The surface this antibody covered was a patch of helices and adjoining loops, where aromatic side chains lay among charged ones and stretches of exposed backbone. It belongs to a putative PIN family toxin from a Sutterella toxin-antitoxin system. All structures and binding effects described here were predicted by computer, and none should be taken as an experimental finding.

Target, possibly a single domain of the protein: MISPRLHAAAAELASRTIPGEGFQTPHIVLDTHIVMECFFWKDGKAMPLKAAIESGRIRLAASRDAFLELAGVLSRPQFGLSEEAVEAILRHTAQFSDFASPELLESAAEGISVRCRDPEDQKFLTLAGAAKARALVTRDRLLFKATKKMRRAGIEPASPESLPEILPDLFGG

Starting antibody Fv: VH: EVQLQQSGVELVRAGSSVKMSCKASGYTFDNYILNWVKQRPGQGLEWIGYNLPQYDVTTYNEKFKGKTTLTVDKSSNTAYMQLRSLTSEDSAVYFCARWAVTRRGIITDYWGQGTTLTVSS VL: DIQMTQIPSSLSASLGDRVSISCRASQDIDDTLNWYQQKPDGTIKLLIYFTSNLYSGVPSRFSGSGSGTDYSLTISNLEQEDIATYFCQQGYRFPLTFGGGTKLEIK

Predicted complex (target, then binder):
């Protein structure tokens, strides 16, 4: 459970949404662990993706629930982060993110045909559909086993290291 | 190679302040957490606090909150620790150390050589 | 705060011996236990992380084990370079806390 401060910060950051037609720049969705790899763990395999995001070549599609999950994971005691540190990472991530409205997410949830086995991951599938994201970046092997179903729903699964091959135009190629 | 080079030995009077440094090289300074640890003889090791340079965040162990100020200069890849109102209890070796964060938690993978502080009365 | 108790506080052994150092946490730390070596010149290096994983470059004669609240560091085939003080440290809950140390001497 996250503090009232962090809950309020996530809600504030998610309050300025864009409509569906506003998702015209290249957008991707990151699951929570990929956000951690880019902006907390600084995983070397995710550094090209981090650079593409921070340069503005790729925008993140986000939602309130995704940011609440991020705040919760960052707040786990084994990571040793103060509330101030967690909030700073949320704000950093938000500056590269465009937030889908609740109405857009509800419509996308009703229209999406693919369901993942982990209900906590379903919000990322819905978000990818809502934003018409070029990819959903994850390392979840269960999502990759469903690649065919995801592609039929218009969602391209990728890992940080495979994404430049899938979307070379966003990485200079 | 990762290196944390700390400033030299300090001999200071009780009641004064001291500022010591930790210069980092061999990695991207902004991407890692830099910690400070105190070692008094017979007292073991105590964690003081950290800087998170990318986000300009400083976090303190409550025990040290009124005693220390931790800052960074990102342009020179240098972290600083200032100790104020020095007493004999502050005589110790002080280490800076880098945190690596993993999916399971935190490890301290690189340590500076330590700065010895002696507070005279 | 989680209290970390190391036993023994000092240890004397012969070259080639096998020695073990005990570390107990005041609560379950879910295997989040690290070991550090401090050489006589004062330098500190990571030996073992998350109970049993050897850090890069650490000789295989070092090993770690344990779970819950009870952990140990074992040094097999003791060598002269192993003269040091050894510290355990929990990384489970903030603030990070260390054991009191074990000073290892060679007879």

Heavy and light chain residues carry the prefixes H: and L:, and residues without a prefix belong to the target. Numbering is sequential along each chain and follows no antibody scheme.

The first variant changed G to T at position L:91, in CDR-L3, where the glycine only grazed Q78. It was predicted to be harmless but no better, so the starting design stayed. Threonine made the same faint contact, apparently finding little to use.

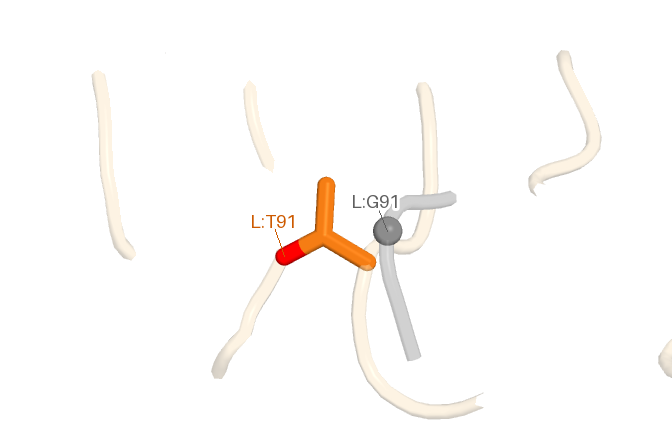
G to T at position L:91, with the old residue gray and the new one orange; target residues, blue in these close-ups, are too distant to be drawn here. Throughout, dashed lines are the polar contacts of just the one model drawn; only those that persist from model to model count as bonds in the text.

Two CDR-H3 mutations came together, W to Y at position H:99 and V to I at position H:101. The tryptophan had no lasting target contact, while the valine rested against F40, W41 and F79. The pair ranked level with the start and was dropped. Tyrosine also stayed off the target, and isoleucine kept F40 and W41 but lost F79, so its extra carbon brought no new packing.

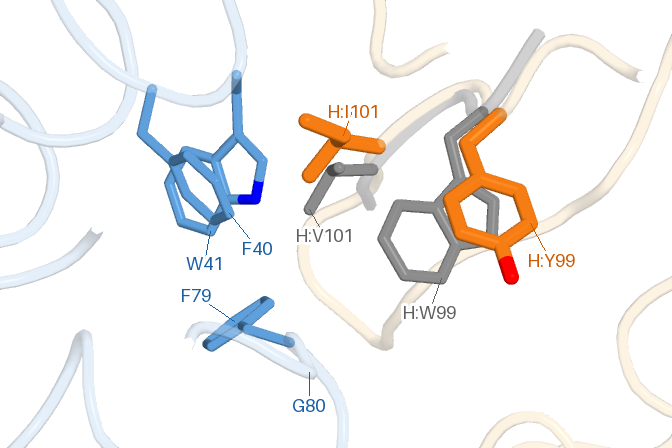
W to Y at position H:99 and V to I at position H:101, with F40, W41, F79 and G80.

The same valine, against F40, W41 and F79, was then changed alone, V to S at position H:101. This variant was predicted to bind better and became the best design so far. Serine held on to F40 and W41, but the F79 contact disappeared, as did a backbone hydrogen bond from L:Y92 to Q78. These contacts did not explain the gain, though a small side chain may let the loop settle more easily.

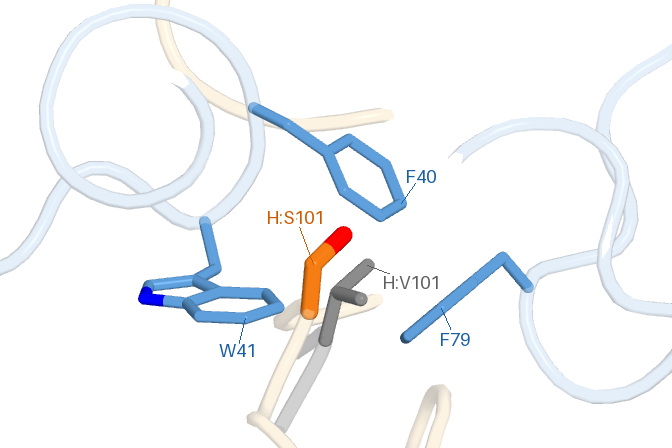
V to S at position H:101, with F40, W41 and F79.

In CDR-H2, G replaced V at position H:57, whose side chain lay on the helix residues E84 and A85. The design ranked far lower. Glycine made no lasting contact, and H:Y50 lost its hydrogen bond to the G80 backbone. The valine probably both covered the helix and steadied its own loop.

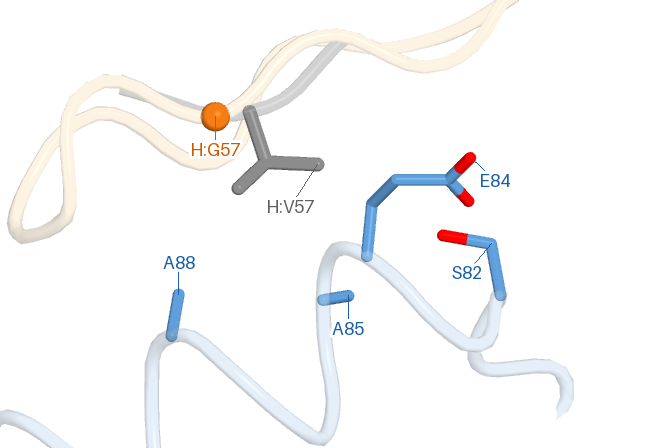
V to G at position H:57, with S82, E84, A85 and A88.

The next variant combined N to W at position H:31, in CDR-H1, with Y to V at position H:55, in CDR-H2. The asparagine touched K42. The tyrosine hydrogen-bonded to the F39 backbone and packed against A88, I89 and H92. Together the mutations were predicted to be very harmful. Tryptophan reached K42, M47 and K50 and bonded to K42 through its backbone, while valine kept only A88 and H92. Losing the tyrosine's reach and hydroxyl was a plausible cause, but neither mutation was tested alone.

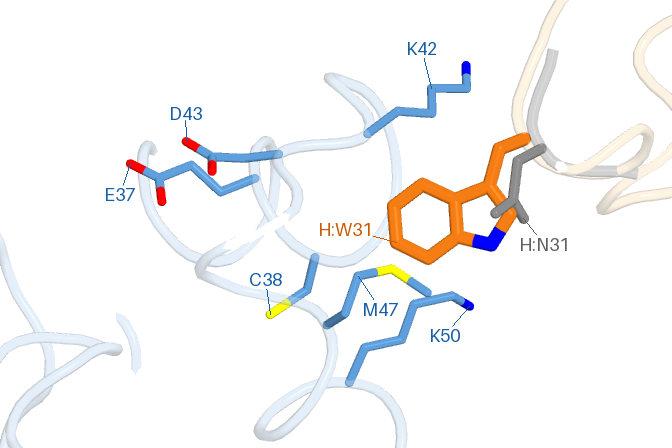
N to W at position H:31, with nearby residues including K42, M47 and K50.

R to P at position H:103 was paired with Y to A at position L:92. The CDR-H3 arginine lay on W41 and formed a salt bridge with E37, but also sat near the positive R139. The CDR-L3 tyrosine only brushed P77 and Q78. The pair was predicted to be helpful, and both mutations were carried forward. Proline kept the W41 contact, and alanine made a backbone hydrogen bond with Q78, while H:I106 lost its own to that residue. Relief of charge repulsion, a stiffer loop or a better seated light chain could each have contributed.

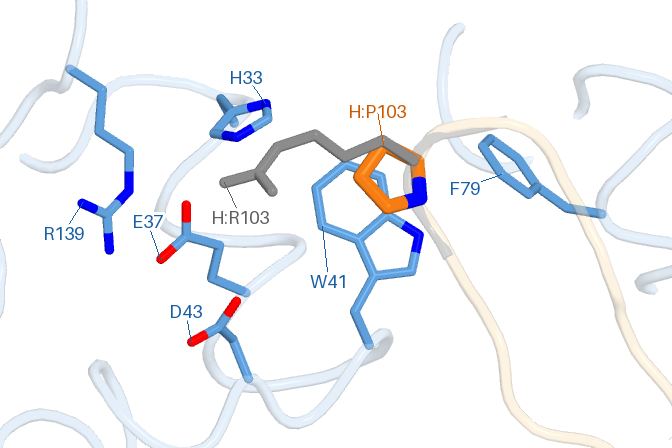
R to P at position H:103, with nearby residues including E37, W41 and R139.

Next door in CDR-L3 came R to S at position L:93, where the arginine skimmed P77. The ranking hardly moved, and the mutation was not kept. Serine skimmed P77 too, suggesting that the long charged side chain had contributed little.

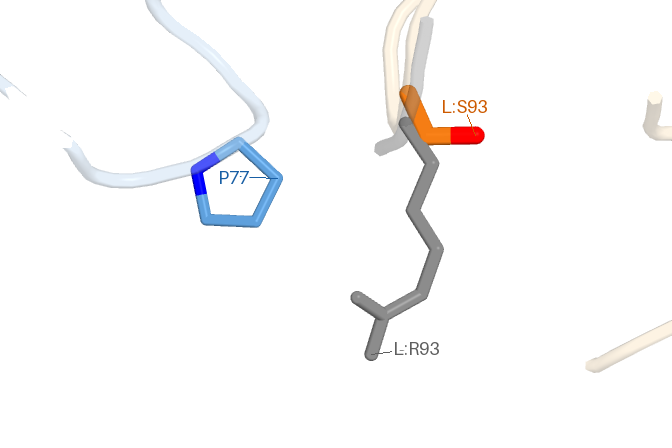
R to S at position L:93, with P77.

Back in CDR-H2, Q to E at position H:54 altered a side chain that hydrogen-bonded to K42. The variant ranked higher and took over as the best design so far. Glutamate formed salt bridges with K42 and K50. It has nearly the shape of glutamine, so the gain likely came from its charge, with attraction to the lysines outweighing repulsion from the target's own nearby E54.

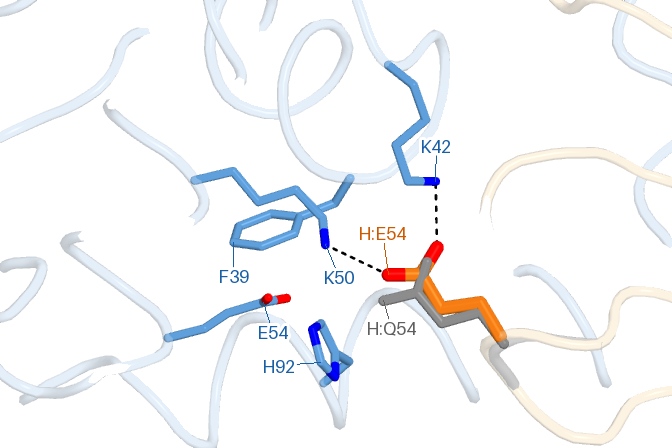
Q to E at position H:54, with nearby residues including the target's K42, K50 and E54.

Y to L at position H:50 replaced a CDR-H2 tyrosine that hydrogen-bonded to the backbone of G80 and S82. This design was predicted to bind worse. Leucine, with no hydroxyl, made only glancing contact with F79 and G80. H:T59 switched to bonding with the G80 and S82 backbone, while H:S101 lost F40 and H:T102 lost its backbone hydrogen bond to W41. The tyrosine seemed to help position the wider interface.

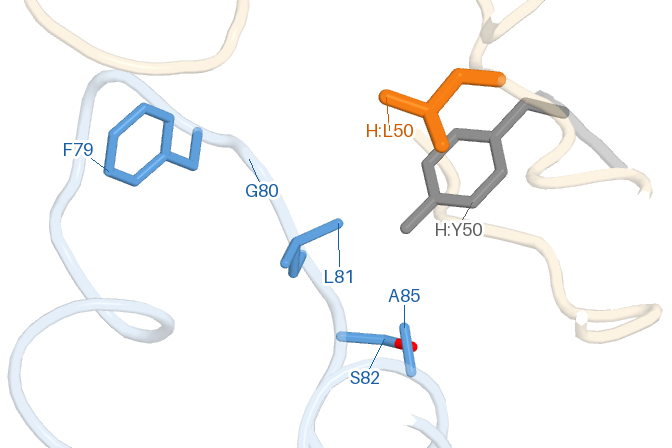
Y to L at position H:50, with nearby residues including F79, G80 and S82.

Another pair joined N to S at position H:31, which touched K42, with G to F at position H:105, a CDR-H3 residue that grazed Q78 and F79. It ranked far below the best design so far. Serine still touched K42, the phenylalanine ring merely brushed Q78, and the bond from H:T102 to W41 was lost. The loop may have needed glycine's flexibility, although the serine could not be ruled out as a cause.

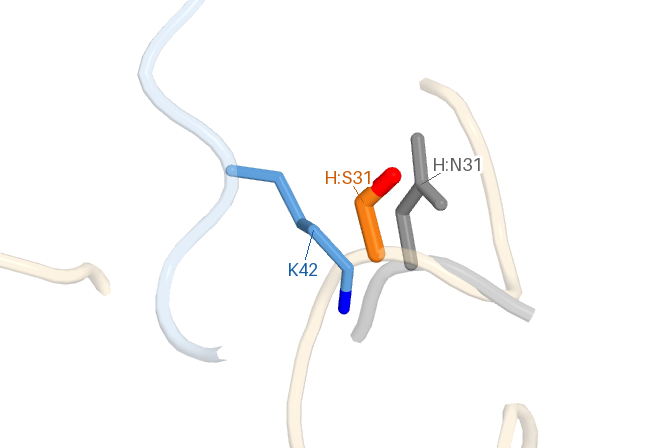
N to S at position H:31, with K42.

The asparagine beside K42 was also mutated by itself, N to D at position H:31. Predicted binding was about the same, so asparagine stayed. Aspartate lay against K42 without forming a salt bridge, which may be why its negative charge earned nothing.

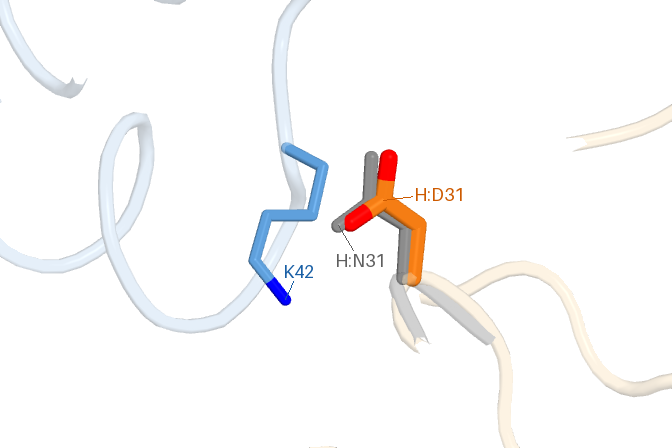
N to D at position H:31, with K42.

W to Q at position H:99 revisited the tryptophan that had no lasting target contact. The change was predicted to be harmful. Glutamine lightly touched F79 and G80, and contacts with Q78 and A88 appeared elsewhere, but both H:S101 and H:T102 lost their interactions with W41. Since tyrosine had been tolerated here in an earlier pair, an aromatic ring probably supported the shape of CDR-H3.

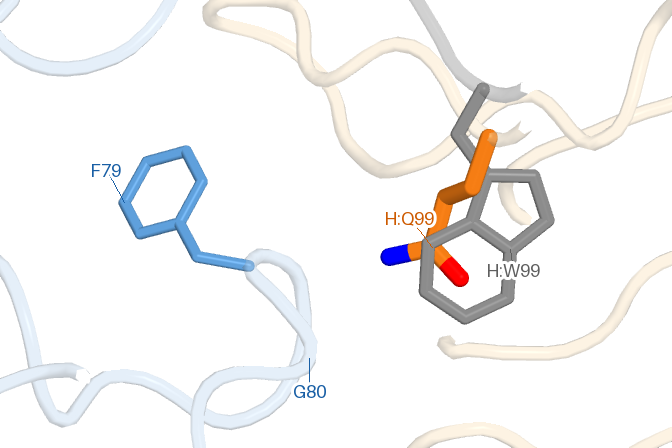
W to Q at position H:99, with F79 and G80.

On the light chain, T to L at position L:32 accompanied R to S at position L:93. The CDR-L1 threonine had no regular target partner, and the arginine skimmed P77. The combination was predicted to be neutral and was set aside. Leucine just reached Q78 and serine drifted off P77, changes that were likely too peripheral to matter.

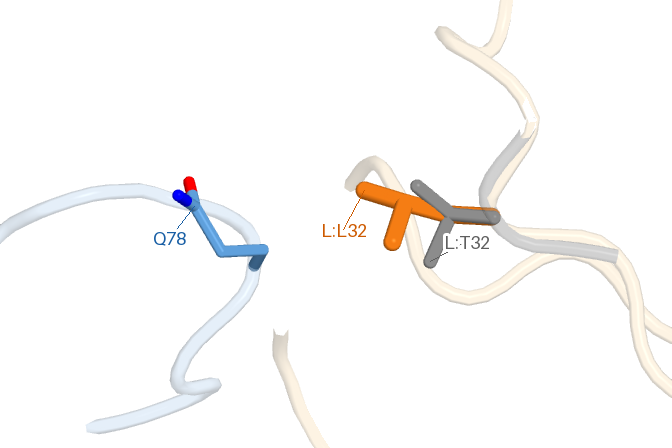
T to L at position L:32, with Q78.

G to S at position L:91 returned to the glycine that grazed Q78. This variant ranked about even with the best design so far, which stood. Like threonine before it, serine gained nothing beyond that faint contact, so the position appeared to tolerate small side chains without rewarding them.

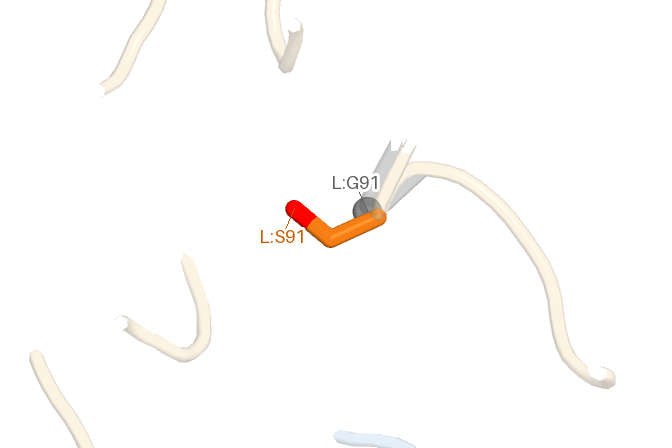
G to S at position L:91, with no target residue near enough to be drawn.

Y to F at position H:50 came with P to D at position H:103. The tyrosine bonded to the G80 and S82 backbone, and the proline rested on W41. Much worse binding was predicted. Phenylalanine packed against L81 without those hydrogen bonds, H:T59 lost S82, and H:V57 lost E84. Aspartate touched H33 and W41. A cost from the missing hydroxyl would fit the leucine result, but an acid near E37 and the loss of proline's rigidity might also have hurt.

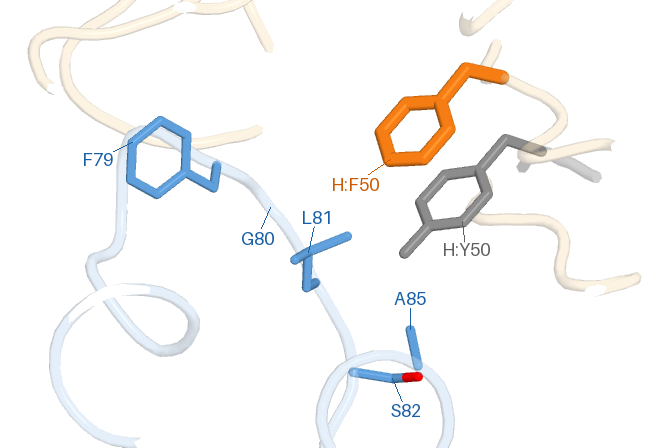
Y to F at position H:50, with nearby residues including G80, L81 and S82.

E to T at position H:54 replaced the glutamate that paired with K42 and K50 and lay near the target's E54. The variant ranked lower and was not adopted. Threonine only hydrogen-bonded to K42, much as glutamine had, supporting the inference that this site favored a negative charge.

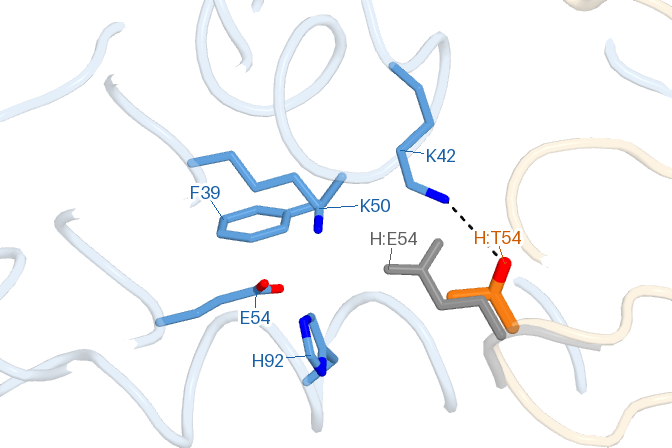
E to T at position H:54, with nearby residues including K42 and K50.

The best design overall carried Q to E at position H:54, V to S at position H:101, R to P at position H:103 and Y to A at position L:92. It ranked far higher than the start, and its interface was predicted with confidence.

Final antibody Fv: VH: EVQLQQSGVELVRAGSSVKMSCKASGYTFDNYILNWVKQRPGQGLEWIGYNLPEYDVTTYNEKFKGKTTLTVDKSSNTAYMQLRSLTSEDSAVYFCARWASTPRGIITDYWGQGTTLTVSS VL: DIQMTQIPSSLSASLGDRVSISCRASQDIDDTLNWYQQKPDGTIKLLIYFTSNLYSGVPSRFSGSGSGTDYSLTISNLEQEDIATYFCQQGARFPLTFGGGTKLEIK

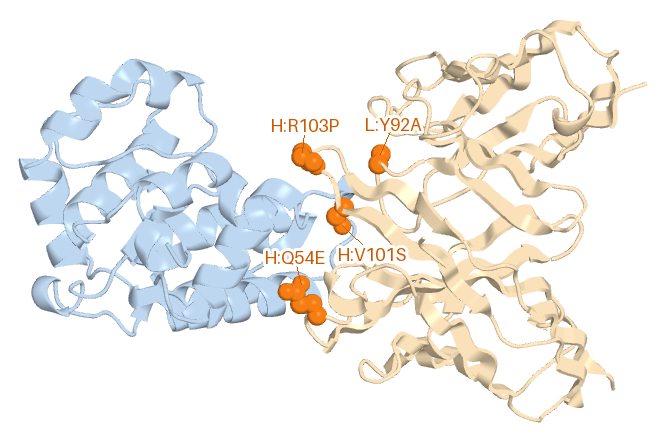
The whole final complex, with the target pale blue, the binder pale orange and the side chains that differ from the start shown as orange spheres.

For this target, the predictions favored an interface carried mainly by CDR-H2 and CDR-H3. In CDR-H2, that meant a tyrosine at H:50 bonding to the G80 and S82 backbone, a glutamate at H:54 reaching K42 and K50, and a compact hydrophobic side chain at H:57 covering E84 and A85. H:Y55, against F39, I89 and H92, also looked worth keeping, though it was only changed in a pair. CDR-H3 did best with a small serine at H:101 against F40 and W41 and an aromatic residue at H:99. Proline at H:103 and alanine at L:92 were favored together. H:T59 on S82, H:I106 on F79 and L:F94 on G80 were part of the interface but went untested.

The predictions argued against stripping away the CDR-H2 tyrosines or valine, neutralizing H:54, or disturbing the backbone bond from H:T102 to W41. Bulk at H:105 and an acid at H:103 remained suspect on paired evidence alone, and the changes tried at L:32, L:91 and L:93 offered no predicted gain.